Researcher: The target is a bacterial LysR family transcriptional regulator: MSARKTSVKSTAAQCRVRGQVWIEGPHGALLGNGRVELLEQVRAEGSITAAARAMGMSYRHAWELIDSMNRQPDGPLVLKSAGGRGGGGAHLTPAGERAIAVFHELNTAFQEFVDQRTQMLSLTPDTNREVEK

The starting nanobody is: QVQLVESGGGLVQAGGSLRLSCAASGITFSFYDMAWYRQDPGKQRALVARIEYHGATYYDDSVKGRFTISRDNAKNTVHLQMNSLKPEDTAVYYCNAYSQWRNEEYWGQGTQVTVSS

The two are predicted to dock like this:
Amino acid sequence: MSARKTSVKSTAAQCRVRGQVWIEGPHGALLGNGRVELLEQVRAEGSITAAARAMGMSYRHAWELIDSMNRQPDGPLVLKSAGGRGGGGAHLTPAGERAIAVFHELNTAFQEFVDQRTQMLSLTPDTNREVEK
Amino acid sequence: QVQLVESGGGLVQAGGSLRLSCAASGITFSFYDMAWYRQDPGKQRALVARIEYHGATYYDDSVKGRFTISRDNAKNTVHLQMNSLKPEDTAVYYCNAYSQWRNEEYWGQGTQVTVSS
């Protein structure tokens, strides 16, 4: 059920530019919105299991995404916390922290561009006068 | 079911202030970018301000320095502090939630802001 069934025009369609950006590596997608959010959840939760649960994905899928990211030339982004304070957990490497920062900077700039193009969007000319052509 | 409930709109004199609030339920709030849009009669909704899930903010040029967007993930709320209001700020303001990775978007029902001369 929606927040409230609004009258006719409050949910009217609007024209907007939309888009998403991702970074490709040698083996396809390296970083994107979902993968970066998974890295952030690993940082916040301290484990791959908890991160997967927070995102509503299976542990196997989360592990496959992390493994894919870890096989990149810049070294692993996530390591198991062997011998660390949590024991049996996971944490980001410095490369993982840099990956998140790089993607955020890219995506924020991209979404600003998308917003600017939406503000400039003109799908029909002004027909106020007569141009009923 | 997802709900976005705006509050804080109303009538105010030019130069005054209002604080809009939007309470979200039915989503994992920390995954969503939150935004305020405005709609003038006969026009499409236009972005006023956005705060991304990780905290980055964006403002339309017409409101920079006067409006501030903020979020409280513990309370699942987003706010728009509107200072130095002008008659041209008069519009219906809508709360918006968008998750880029889930590709999910939700809208509130809107709250009227009216700024009189």

Where do they meet?

Modeller: Along the target's helical face from His104 to Gln119, a patch spanning Asn33 to Gln41 plus Met55, and a loop bearing Arg16 and Arg18. All three nanobody CDRs and some framework residues take part. Numbering is sequential along each chain, with no antibody scheme. Every structure and binding effect here is computed rather than measured.

Researcher: Would the first candidate, H54N with Y58N in CDR2, disrupt binding?

Modeller: Yes, the predicted loss is large. The nanobody's His54 rests against target His104, and its Tyr58 against target Glu112. With two asparagines, no reliable bound arrangement emerges. Small amides probably cover the helix less well than rings. The starting nanobody remains the working design.

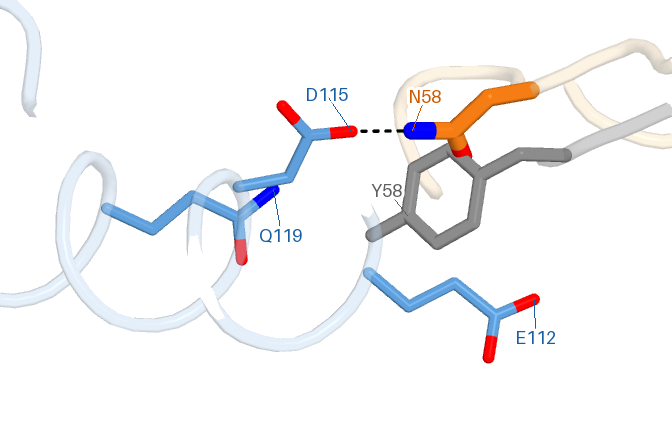
Y58N near target Glu112, Asp115 and Gln119, with the old side chain gray, the new one orange and target residues blue. Only one of the repeated predictions is pictured each time, with dashes for its possible hydrogen bonds; a bond that most other predictions lack is treated as absent in the text.

Researcher: Should I worry about Y53F in CDR2 with R102Y and E105I in CDR3?

Modeller: Yes, binding is predicted to worsen sharply. Nanobody Tyr53 hydrogen-bonds to target Glu40 and His104, Arg102 to the target's Met55 backbone, and Glu105 forms salt bridges with target Arg16 and Arg18. The changes remove a hydroxyl and both charges, and the placement becomes uncertain. I can't separate their effects.

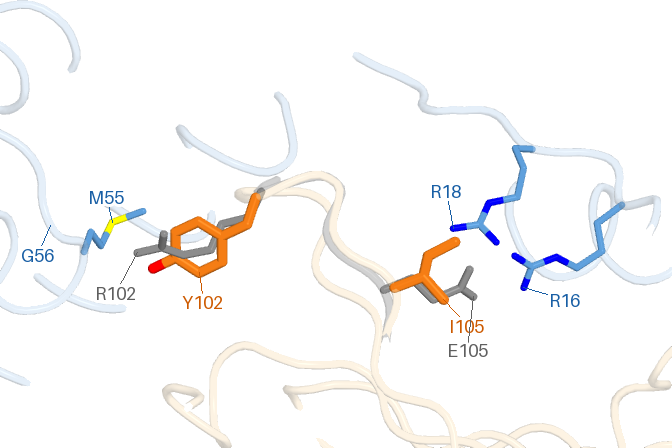
E105I and R102Y, overlaid on the earlier pose, near target Arg16, Arg18 and Met55.

Researcher: Is Y53Q with E105N predicted to improve on the working design?

Modeller: No, it's a big step backward, with no dependable complex predicted. Both replacements can hydrogen-bond, but glutamine lacks the ring that lies against target Glu40, and neutral asparagine cannot form salt bridges with the target's arginines. Polarity alone may be insufficient.

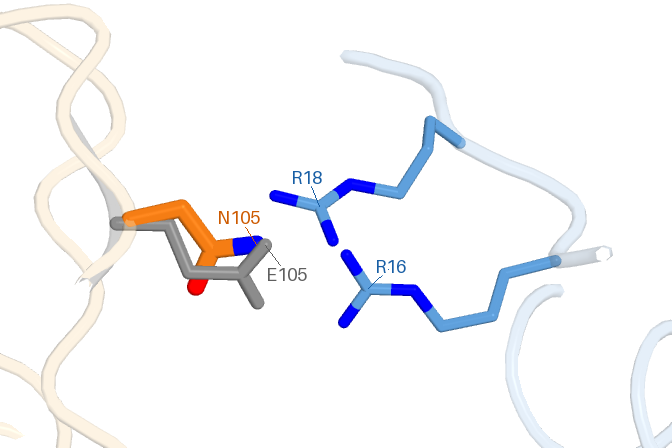
E105N, overlaid on the earlier pose, beside target Arg16 and Arg18.

Researcher: Would F31D in CDR1 with E105W make a stronger or weaker candidate?

Modeller: Much weaker, the prediction suggests. Nanobody Phe31 nestles among target Glu37, Gln41, Ala54 and Met55. Aspartate would put negative charge near Glu37, while tryptophan gives up the salt bridges at 105. Either could explain why the binding geometry is left unresolved.

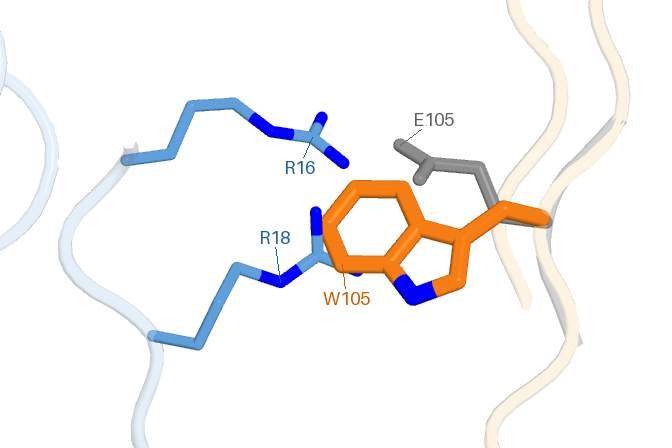
E105W, overlaid on the earlier pose, beside target Arg16 and Arg18.

Researcher: Would E52M with Y58F, both in CDR2, disrupt binding?

Modeller: No, predicted binding improves greatly. Nanobody Glu52 hydrogen-bonds to target Thr108, whereas methionine lies against both Thr108 and Gln111. Phe58 keeps tyrosine's contact with target Glu112 and adds those same two residues, while nanobody His54 gains a hydrogen bond to Thr108. I infer that this stretch of helix welcomes nonpolar cover, and perhaps one less acid near Glu112. Both changes enter the working design.

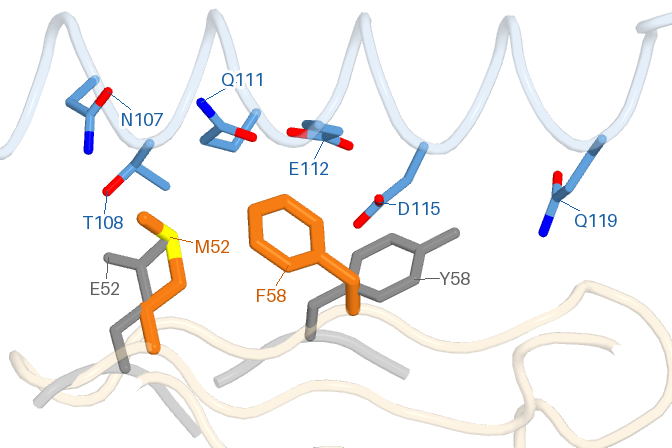
E52M and Y58F beside target Thr108, Gln111 and Glu112.

Researcher: Might R50I with F58N, again in CDR2, wreck binding?

Modeller: Yes, it's predicted to suffer badly, and no trustworthy placement is found. Isoleucine cannot reproduce nanobody Arg50's salt bridge to target Asp115, and asparagine removes the ring covering target Thr108, Gln111 and Glu112. Both losses plausibly matter.

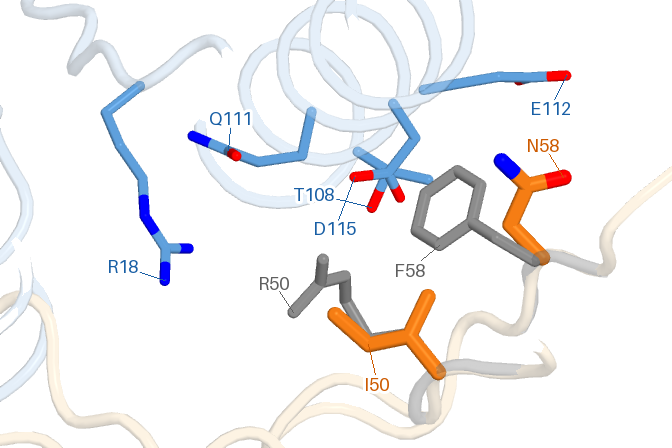
R50I and F58N, overlaid on the earlier pose, near target Thr108, Gln111, Glu112 and Asp115.

Researcher: Do M52E, A56S and F58K together improve on the working design?

Modeller: No, they're predicted to set it far back. Nanobody Met52, Ala56 and Phe58 all touch target Thr108 from CDR2. Making all three polar or charged leaves the complex ill-defined. Lysine might seem suited to target Glu112, but any attraction apparently fails to offset the lost nonpolar surface.

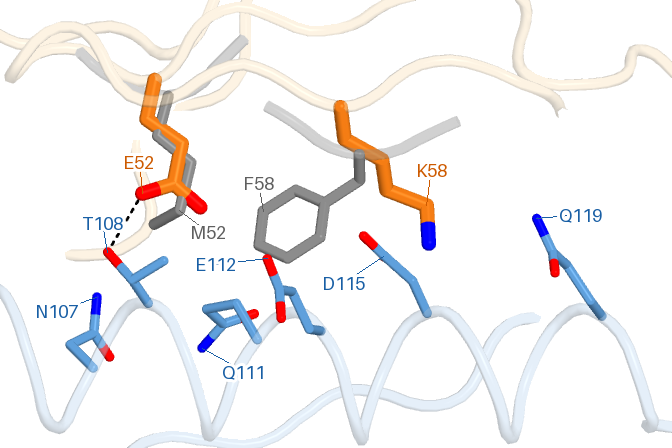
M52E and F58K near target Thr108, Gln111 and Glu112.

Researcher: Stronger or weaker with Q100Y and E105Q in CDR3?

Modeller: Far weaker in the prediction, which settles on no clear arrangement. Nanobody Gln100 hydrogen-bonds to target Asn107 and Gln111, and a bulky tyrosine may not fit those partners. Glutamine at 105 keeps glutamate's shape without its charge, which suggests the charge matters, though the other change clouds that inference.

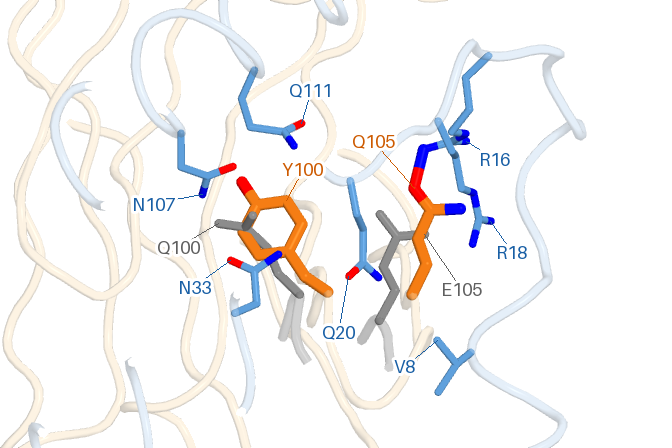
Q100Y and E105Q near target Arg16, Arg18, Asn107 and Gln111.

Researcher: Would W101K with E105W, also in CDR3, disrupt binding?

Modeller: Yes, severely, by this prediction. Nanobody Trp101 spreads across target Asn33, Gly34, Glu37 and Met55. Lysine offers much less flat surface, and the acid facing the target's arginines disappears too. There's no credible complex from which to read new contacts.

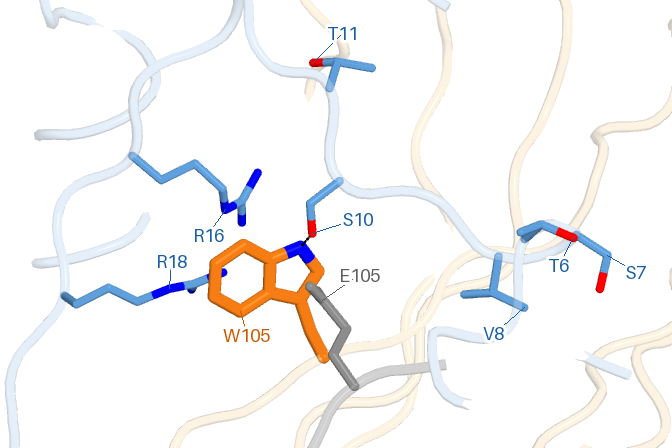
E105W near target Ser10, Arg16 and Arg18.

Researcher: Should F58Y with the CDR3 change Y106N worry me?

Modeller: Yes, binding is predicted to worsen, though less drastically. Nanobody Tyr58 keeps target Glu112, touches Asp115 and hydrogen-bonds to Gln119, but leaves Thr108 and Gln111. Nanobody Tyr106 leans on target Arg4, whereas asparagine finds no lasting partner. Either loss could be responsible, so the working design stands.

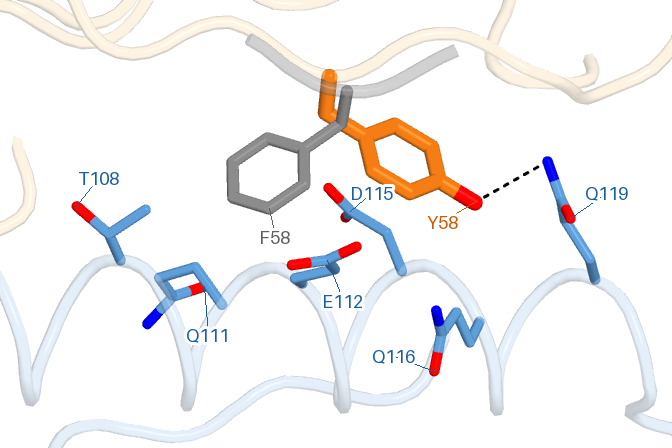
F58Y among target Thr108, Gln111, Glu112, Asp115 and Gln119.

Researcher: Is Y53R with W101D an improvement?

Modeller: No, a predicted step backward. Nanobody residue 53 trades its hydrogen bond to target His104 for one to Asn33 and salt bridges with Glu37 and Glu40. Nanobody Asp101 hydrogen-bonds to target Asn33 and the Gly34 backbone, but loses Met55 and brings like charge close to Glu37. Elsewhere, nanobody Arg102 pairs with target Glu37, while Gln100's backbone bond moves from target Gln20 to Gly19. Repulsion and the missing tryptophan ring may outweigh the new salt bridges.

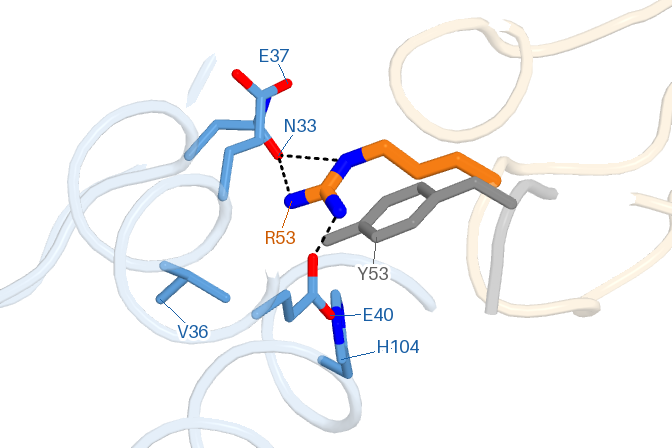
Y53R near target Asn33, Glu37, Glu40 and His104.

Researcher: Would Q100Y with E105M be stronger or weaker?

Modeller: Considerably weaker, according to the prediction, and its position on the target is uncertain. Methionine has the length to approach the target's arginines but no charge to pair with them. Tyrosine again displaces the amide that bonds to target Asn107 and Gln111, so the blame can't be divided.

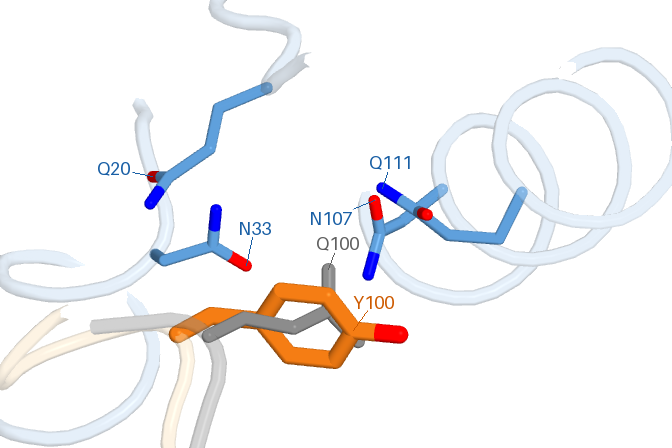
Q100Y among target Gln20, Asn33, Asn107 and Gln111.

Researcher: Would F58L with E105K disrupt binding?

Modeller: Yes, predicted binding falls steeply, leaving no convincing placement. Leucine keeps nanobody position 58 nonpolar, whereas lysine puts positive charge where target Arg16 and Arg18 had an acidic partner. That reversal is the likelier cause.

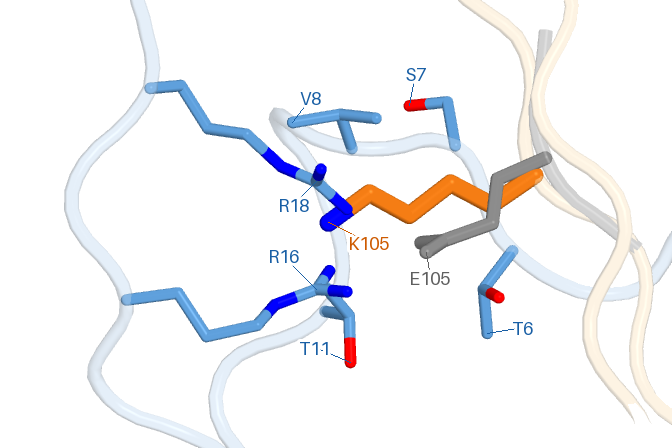
E105K, overlaid on the earlier pose, near target Arg16 and Arg18.

Researcher: Is there reason to worry about R50D with Y106N?

Modeller: Yes, a large loss is predicted. Aspartate turns the salt bridge to target Asp115 into a likely repulsion, and asparagine removes the ring touching target Arg4. The earlier Y106N candidate still forms a defined complex and this one doesn't, which points toward R50D.

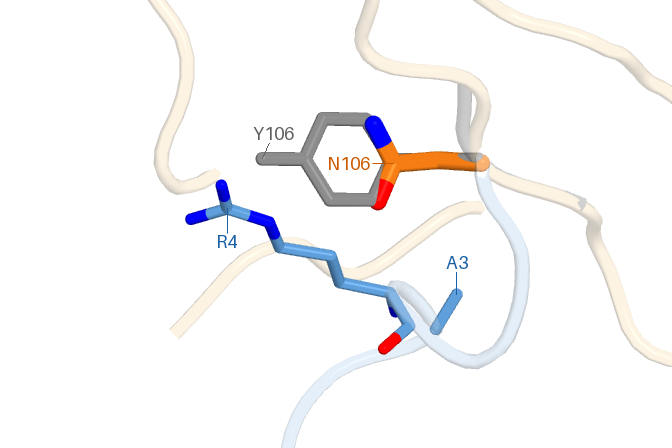
Y106N, overlaid on the earlier pose, near target Ala3 and Arg4.

Researcher: Do Y53H, F58L and R102S improve on the working design?

Modeller: Yes, they're a predicted improvement, and all three carry forward. The nanobody shifts on the target. Its residue 53, now histidine, hydrogen-bonds to target Glu40 in place of His104. Leu58 keeps target Gln111 and Glu112 but loses Thr108, and Ser102 gives up the bond to the target's Met55 backbone. Nanobody Arg50 gains contact with target Gln111 as Gln100 loses it, and Met52 leaves Thr108. With so many losses, the contacts don't readily explain the gain.

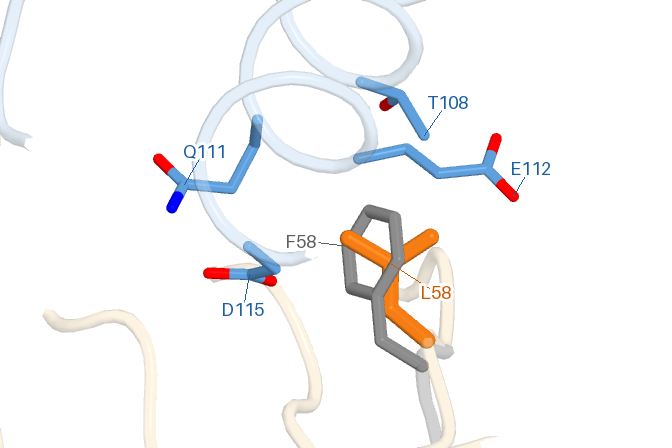
F58L beside target Thr108, Gln111, Glu112 and Asp115.

Researcher: Would L58Y with S102R be stronger or weaker?

Modeller: Stronger, the prediction says, and both are kept. Where leucine touches target Gln111 and Glu112, Tyr58 covers Thr108, Glu112 and Asp115 and hydrogen-bonds to Asp115 and the Gln111 backbone. Nanobody Met52 regains target Thr108, and Gln100 regains Gln111, though Gln44 loses its bond to the target's Cys15 backbone. Arg102 only grazes target Met55, where serine has no steady partner, so tyrosine seems the likelier contributor. It sits differently than in the F58Y candidate, suggesting that its value depends on the surrounding residues.

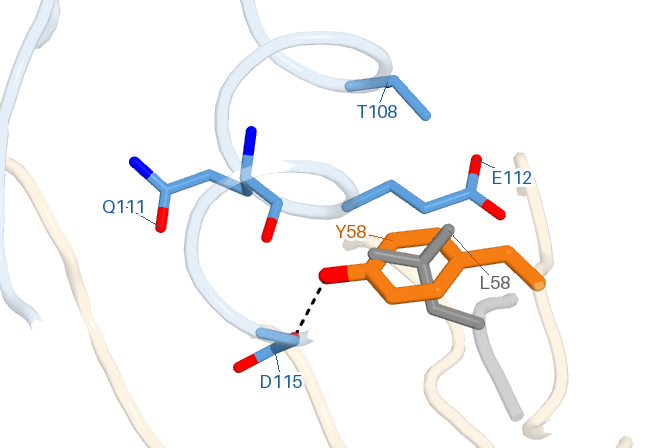
L58Y beside target Thr108, Gln111, Glu112 and Asp115.

Researcher: Which design comes out best overall?

Modeller: That last candidate: QVQLVESGGGLVQAGGSLRLSCAASGITFSFYDMAWYRQDPGKQRALVARIMHHGATYYDDSVKGRFTISRDNAKNTVHLQMNSLKPEDTAVYYCNAYSQWRNEEYWGQGTQVTVSS

It's predicted to bind far better than the start, with a confidently modelled interface. Only E52M and Y53H remain, since positions 58 and 102 return to their original residues. Its framework also makes backbone hydrogen bonds with target Ser7 and Val8.

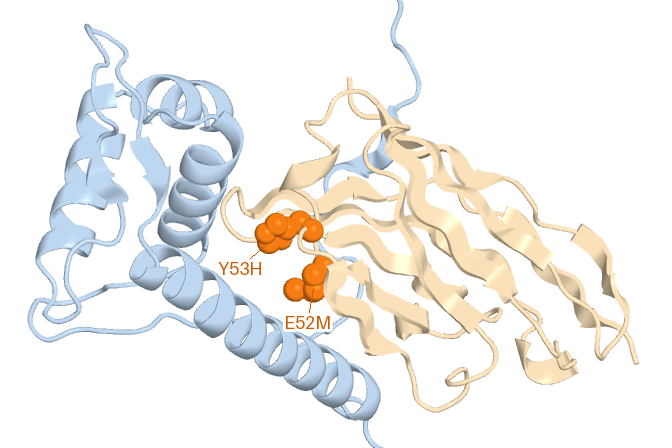
The final complex, with the target pale blue, the nanobody pale orange and side chains that differ from the start as orange spheres.

Researcher: So what does this target want from a binder?

Modeller: The predictions favor nonpolar cover over the target's Thr108 and Gln111, from methionine at nanobody position 52 and a sizeable side chain at 58. Phenylalanine and leucine both feature in improved designs there, and tyrosine in the best, alongside a histidine at 53 that bonds to target Glu40.

They also favor complementary charges: nanobody Arg50 against target Asp115, and Glu105 against target Arg16 and Arg18. Every candidate replacing either fares far worse, though always with another change present. The nanobody's aromatic Phe31 and Trp101 near the target's Glu37 and Met55 patch look worth keeping, as do Gln100's amide, His54 and Tyr106, while position 102 seems more forgiving.

The predictions argue against acids at nanobody positions 31, 50 and 101, asparagine or lysine at 58, and neutral or positive side chains at 105. No candidate carries a single change alone, so each preference remains an inference.